Biochemist: The target is a fungal-type protein kinase domain-containing protein from Peronosporaceae, possibly just one domain of it: MESLQDIVVEGVTAFVEPPAKNYRYVIELKSSKMSIWIEDRTSKKQWFKGGMVKTDYVSSANAIADASERDYVKCFQDMLDCKLDDSNDVHRKLFPIQGGGVRLELGVAVRVLRATRLVTYTFDLDPVSVERLDILESKLRDQQEELEKLRGEVQDCGAPLLC

The starting binder is a nanobody, numbered sequentially along its chain: QVQLVETGGGLVQPGGSLRLSCTASGFTFSYSFMNWVRQAPGKGLEWLSLIFNENGYISYADSVKGRFTISRDNAKNTLYLQMNSLQPDDTAVYFCARGYRPYGSSNVRKLHHWGQGTQVTVSS

Here is the predicted structure of the unmutated complex.
């Protein structure tokens, strides 16, 4: 059902602000259109932007030569998966905007000779309606997923008596 | 309480058209992932289509691409499925369903809230 260019990536990330909050993300490329979904793992608030064509997120200021949409999705995944420390050139921010949405900024500092240039991609995501029952069901599913992960780790341990 | 009510099913001849409606209440419809799913006699659930907002993200299963059109009217809290070029194997109970993720459609078990369904029968 998916084309050779179709891809879905997901993970957990955090931002400098607000500190100490973890978010789930999903980035999907399907039929040459990209979507981004983000969930605050504690509050279960969600944000989503879909139907993005390449010109919605790439400009002359941030273009990567010869990069495909799939290359951009992988690049965004890398920016979301990087550790937030002083030793890398990746910057990411998530902050509220009017109407209950959020702005996601993903950037990398690129050194050209003696100059540093910040290459930035910006996405404005809409709020997703989430009801209390949806929140409880999502938390239950998170717990079920963690339980299945732990069961796999116990089985993979292999230690006869001490695992 | 979330409620989804499908209407518009019925008997139609092959090649015909039918428009299904799903009236929603009990949640903020405007920013919700809404889906159509069907179940043919003796078969499992088949995801058909998803829509997030009126002019935004829309996705279709390959089996219905080009024949079915999902839409919504947020002012009326109503989801629609326009079905064209219907064939006997489109005979099924059609459900509208609400999910909380954009990609949960590949796994219908992740759709939280379901309507009762409406029967569509395509036969000569």
């Amino acid at each position: 059902m998916e084309s050779l260019q179709d891809i879905v990536v997901e993970g957990v990330t955090a931002f400098v602000e607000p500190p100490a909050k973890n978010y789930r993300y999903v980035i999907e490329l399907k039929s040459s259109k990209m979507s981004i979904w983000i969930e605050d793992r504690t509050s279960k608030k969600q944000w989503f932007k879909g139907g993005m064509v390449k010109t919605d997120y790439v400009s002359s200021a941030n273009a990567i030569a010869d990069a495909s949409e799939r290359d951009y999705v992988k690049c965004f995944q890398d920016m979301l998966d990087c550790k937030l420390d002083d030793s890398n050139d990746v910057h990411r921010k998530l902050f509220p905007i009017q109407g209950g949405g959020v702005r996601l900024e993903l950037g990398v500092a690129v050194r050209v000779l003696r100059a540093t240039r910040l290459v930035t991609y910006t996405f404005d995501l809409d709020p997703v309606s989430v009801e209390r029952l949806d929140i409880l069901e999502s938390k239950l599913r998170d717990q079920q997923e963690e339980l299945e992960k732990l069961r796999g780790e116990v089985q993979d341990c292999g230690a006869p008596l001490l695992c | 309480q979330v409620q989804l009510v499908e209407t518009g099913g019925g008997l139609v001849q092959p090649g015909g058209s039918l428009r299904l409606s799903c009236t929603a209440s009990g949640f903020t419809f405007s920013y919700s992932f809404m889906n159509w799913v069907r179940q043919a006699p003796g078969k499992g659930l088949e995801w058909l289509s998803l829509i997030f907002n009126e002019n935004g993200y829309i996705s279709y299963a390959d089996s219905v691409k080009g024949r079915f059109t999902i839409s919504r009217d947020n002012a009326k809290n109503t989801l629609y499925l326009q079905m064209n070029s219907l064939q006997p194997d489109d005979t099924a109970v059609y459900f509208c369903a609400r999910g909380y993720r954009p990609y949960g459609s590949s796994n219908v078990r992740k759709l939280h809230h379901w309507g009762q369904g409406t029967q569509v029968t395509v036969s000569s």

Where does it sit?

Structural biologist: Every structure and binding outcome here is computed, not measured. The nanobody lies across target strands bearing hydrophobic W37, F48 and V128, beside the acidic helix residues D134 and E137. Binder F33 in CDR1 and F52 in CDR2 rest against F48 and V128, while CDR3 reaches both W37 and the acidic pair.

Biochemist: Taking that as the parent, what do F52S in CDR2 and R98L in CDR3 do?

Structural biologist: The design is a far poorer predicted binder. In the parent, binder F52 covers target F48 and V128, while binder R98 forms a salt bridge with target D134 and a hydrogen bond to the S129 backbone. The edits remove both ring and charge, and the design cannot be placed reliably. Either loss could be responsible.

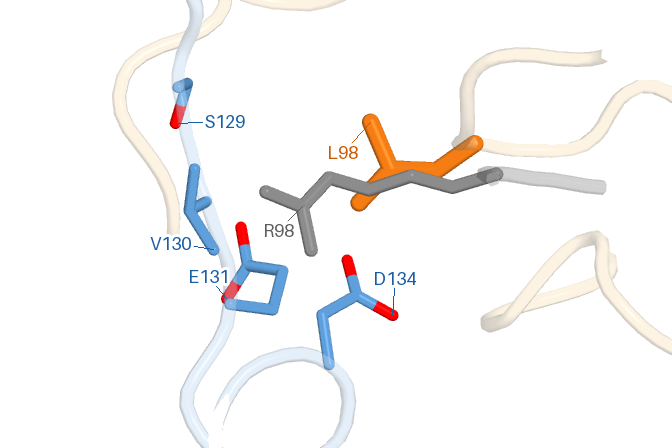
R98L near target S129, E131 and D134, with the old side chain gray, the new one orange and target residues blue. Here and below, any dashes link polar atoms that lie close in one sampled model; the text goes by what most predictions agree on, which may be fewer bonds.

Biochemist: What about Y100S with G104P, both in CDR3?

Structural biologist: Predicted affinity increases, and this becomes the parent. Binder Y100 touches target S138 and makes a backbone hydrogen bond to Q46; the smaller serine sits against target D134 instead. Neither glycine nor proline at 104 makes steady contact here, though proline may stiffen the loop. Binder K110 gains a salt bridge with target E137, binder N53 hydrogen-bonds to target D126, and binder R101 escapes the like charge of target R24. The edits' contributions cannot be separated.

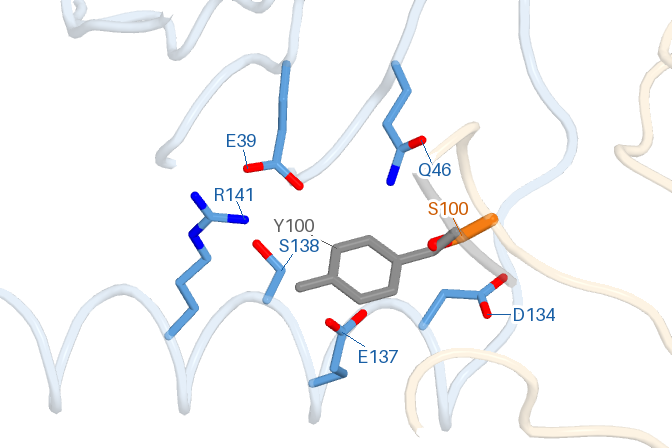
Y100S with target Q46, D134, E137 and S138.

Biochemist: And R98N on that parent?

Structural biologist: It scores above the parent and is carried forward. Asparagine gives up arginine's bonds to target S129 and D134 and only grazes E131. The pose shifts: binder Y31 hydrogen-bonds to the target G99 backbone, binder R101 meets target F48, and binder H112 meets target E131. These gains may outweigh the losses, which include hydrogen bonds to target E28 and K30.

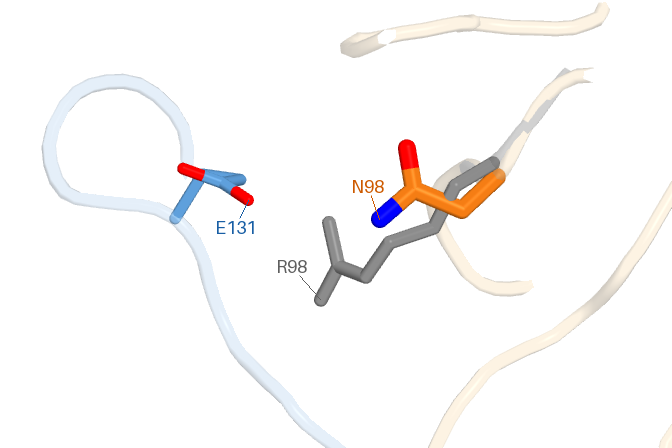
R98N beside target E131, with the old binder laid onto the new pose.

Biochemist: How does R101Y, further along CDR3, fare?

Structural biologist: It is a better predicted binder and becomes the parent. Tyrosine keeps arginine's contacts with target W37 and F48 and adds V26, while binder Y103 also settles against W37. An uncharged aromatic ring probably suits this hydrophobic patch better than a flexible, charged chain.

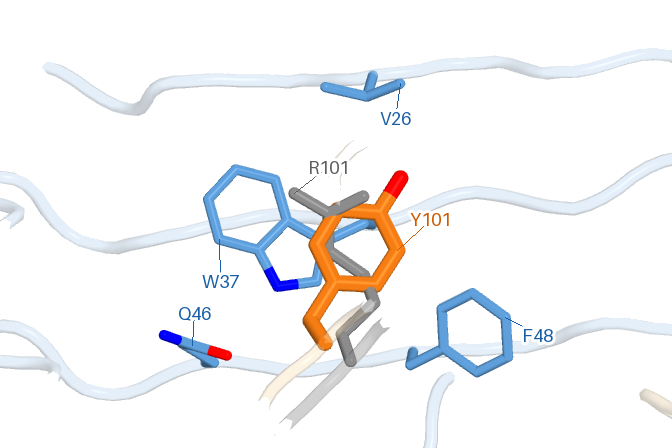
R101Y with target V26, W37, Q46 and F48.

Biochemist: Suppose CDR3 takes Y101N and K110Y together.

Structural biologist: Predicted affinity decreases sharply. The ring over target V26, W37 and F48 goes, as does lysine's salt bridge to target E137. In a shifted pose, both new side chains merely brush target R141. Two anchors disappear at once, so neither edit takes the blame alone.

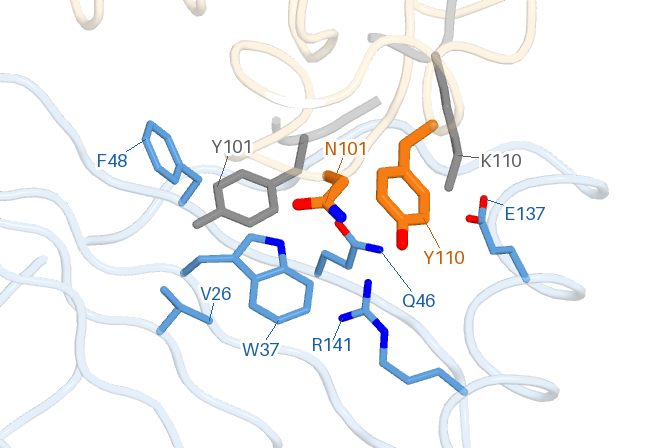
Y101N and K110Y with target V26, W37, F48, E137 and R141.

Biochemist: What about F52N with Y101R?

Structural biologist: That design is much less likely to bind, by the model. No reliable pose emerges, whereas the parent's F52 contacts target F48, D126 and V128, and its Y101 covers the neighboring patch. Y101R alone would just restore the previous parent, which does have a pose, so losing the F52 ring probably matters.

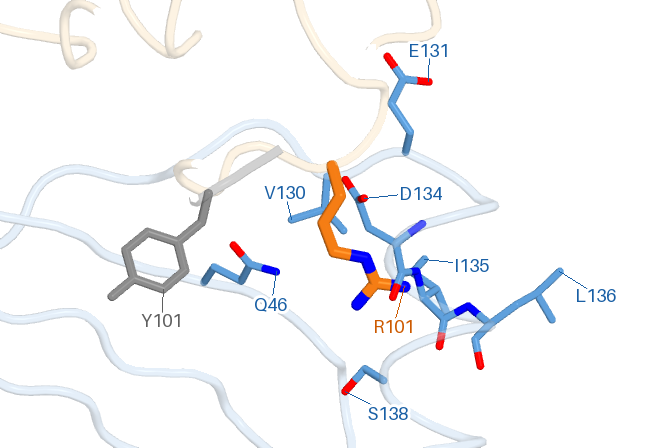
Y101R laid onto the earlier design's pose, with target Q46, E131, D134 and S138.

Biochemist: And N53S in CDR2 with Y103R in CDR3?

Structural biologist: Predicted affinity is about unchanged, and the parent stays. Binder N53 hardly reaches target D126, and serine makes no lasting contact. Binder Y103 hydrogen-bonds to target E10 and lies against V26 and W37; arginine keeps only W37 and approaches the target's positive R24 and R141. That looks unfavorable, so the contacts don't explain the tie.

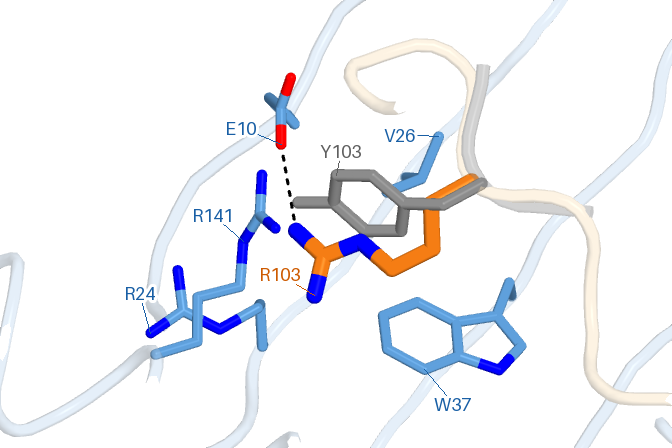
Y103R with target E10, R24, V26, W37 and R141.

Biochemist: What does Y57Q do in CDR2?

Structural biologist: It scores level with the parent and is not kept. Tyrosine touches target S35, F48 and G50, while glutamine retains only F48. The ring's extra contacts apparently add little.

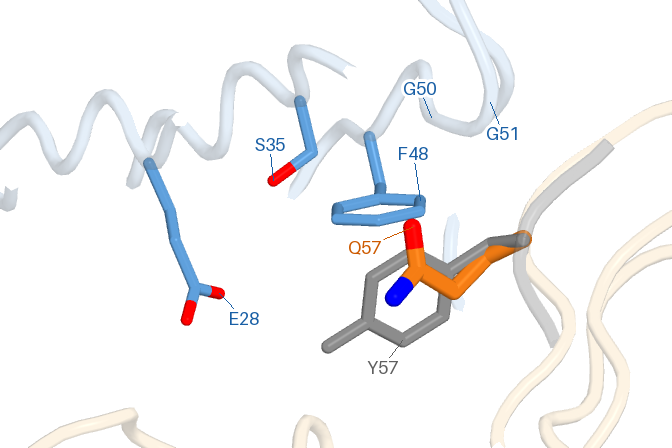
Y57Q with target S35, F48 and G50.

Biochemist: And G56S next door?

Structural biologist: The design is about as likely to bind, by the model, so glycine stays. Glycine skims the target loop at G50 and G51. Serine forms a backbone-to-backbone hydrogen bond with G51, without any evident net benefit.

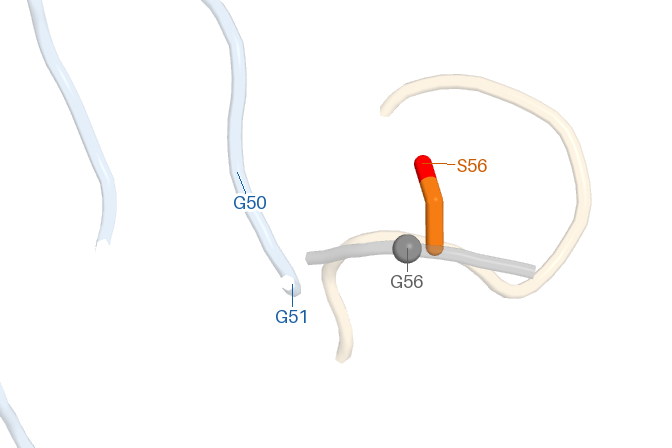
G56S beside target G50 and G51.

Biochemist: Back in CDR3, what happens with Y101V?

Structural biologist: That edit is expected to hurt. Valine still meets target W37 and F48 but loses tyrosine's contact with V26. It is hydrophobic, yet probably too short to span the patch.

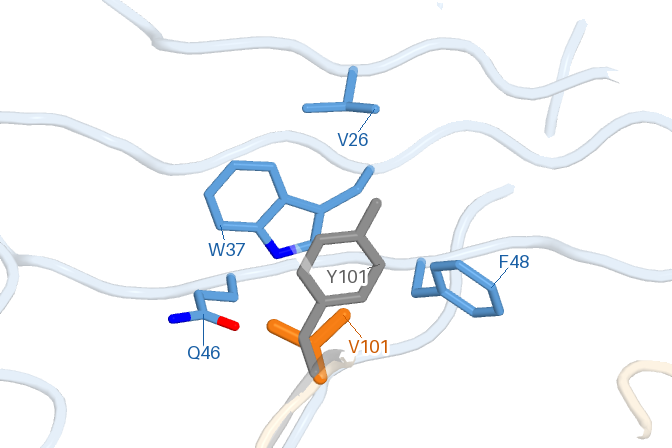
Y101V with target V26, W37, Q46 and F48.

Biochemist: How about K110E?

Structural biologist: It scores far below the parent. Lysine lies against target E137 and pairs with its charge; glutamate finds no steady partner and is plausibly repelled by the acidic helix. Binder S100 also loses a hydrogen bond to target D134, and binder Y31 loses packing against target V128 and S129.

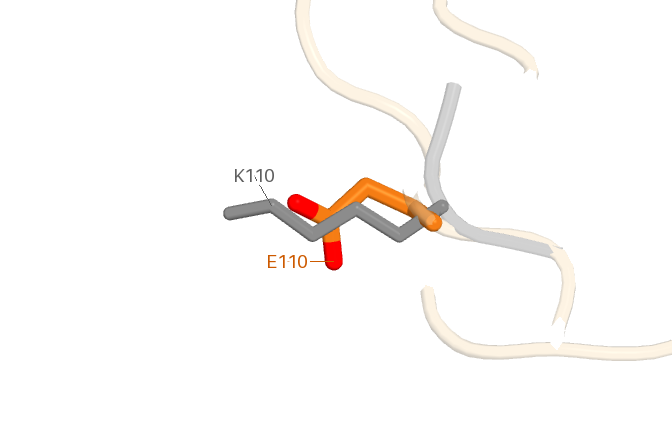
K110E, with the old binder laid onto the new pose.

Biochemist: What comes of combining F52Y and S100R?

Structural biologist: A much poorer predicted binder. The pose shifts, with Y52 keeping target F48 and V128 but trading D126 for a hydrogen bond to the P127 backbone. At binder position 100, serine's hydrogen bond to target D134 gives way to packing there and a salt bridge with E137, but arginine also nears target R141. Added bulk or charge repulsion could be responsible; the pair doesn't isolate either edit.

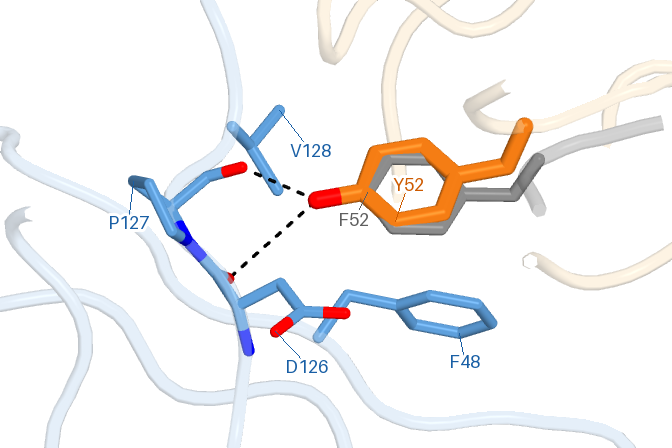
F52Y with target F48, D126, P127 and V128.

Biochemist: And Y103W?

Structural biologist: Predicted affinity decreases. Tryptophan keeps target V26 but loses tyrosine's hydrogen bond to E10 and its contact with W37. Since the arginine design also lacks the E10 bond and holds level, losing W37 or fitting a bulkier ring seems the likelier cause.

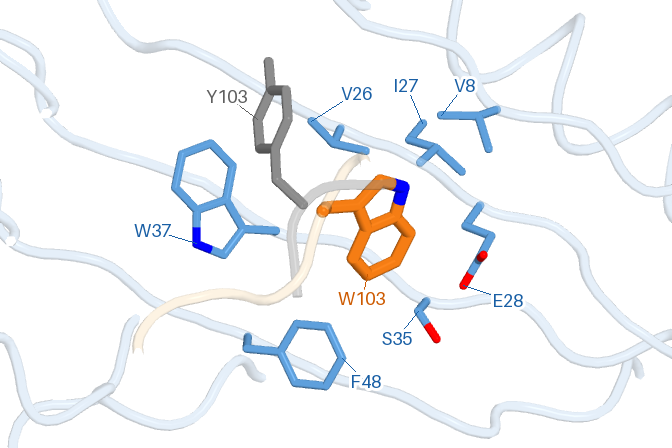
Y103W with target V8, V26, E28 and W37.

Biochemist: What do P104G and K110G do together?

Structural biologist: They are expected to hurt greatly. In this parent, binder P104 nestles against target V8, V26 and E28, and binder K110 pairs with target E137. Neither glycine holds a contact, and both may loosen CDR3. Proline's own share is unresolved.

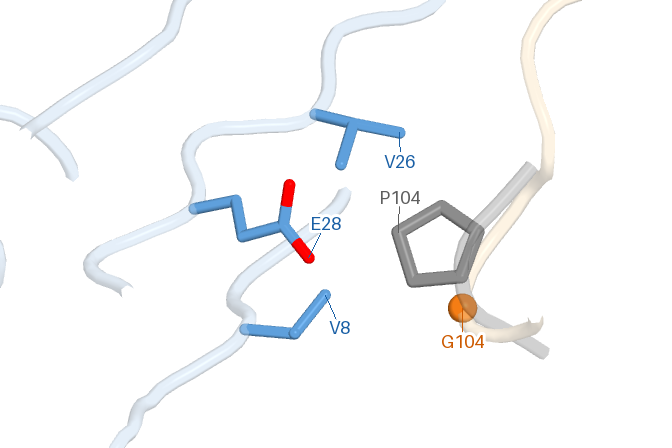
P104G with target V8, V26 and E28.

Biochemist: What about Y101L?

Structural biologist: The design scores far below the parent. Of tyrosine's target partners V26, W37 and F48, leucine retains only F48. Binder P104 also loses packing with target E28, and binder K110 with target E137. Leucine is larger than valine yet fares worse, suggesting that shape and coverage of the patch matter more than size.

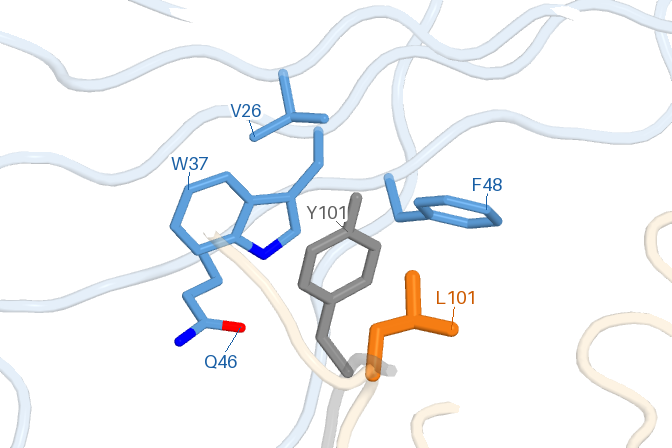
Y101L with target V26, W37, Q46 and F48.

Biochemist: Which design is best overall?

Structural biologist: The one carrying R98N, S100 from Y100S, Y101 from R101Y and P104 from G104P, all in CDR3. It is a far better predicted binder than the start, with a confidently modelled interface: QVQLVETGGGLVQPGGSLRLSCTASGFTFSYSFMNWVRQAPGKGLEWLSLIFNENGYISYADSVKGRFTISRDNAKNTLYLQMNSLQPDDTAVYFCANGSYPYPSSNVRKLHHWGQGTQVTVSS

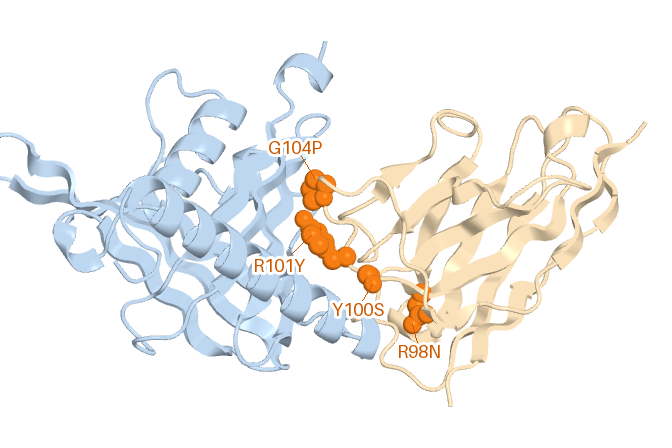
The whole final complex, with the target pale blue, the binder pale orange and side chains that differ from the start as orange spheres.

Biochemist: So what does this target want from a binder?

Structural biologist: The predictions favor aromatic rings over the target's strands and a positive charge beside its acidic helix. The clearest cases are binder Y101, spanning target V26, W37 and F48, and binder K110, paired with target E137. At binder position 98, asparagine is preferred to arginine despite the lost salt bridge.

Phenylalanine at binder position 52, a small polar residue at 100 and proline at 104 also look favorable, though that evidence comes from paired edits. Binder Y31, F33 and H112 contribute contacts but are untested, while positions 53, 56 and 57 tolerate the edits tried.

The predictions argue against valine or leucine at binder position 101, tryptophan at 103 and a negative charge at 110. An extra hydrogen bond or salt bridge is no guarantee of higher predicted affinity, so keep the hydrophobic patch covered and target E137 paired with lysine.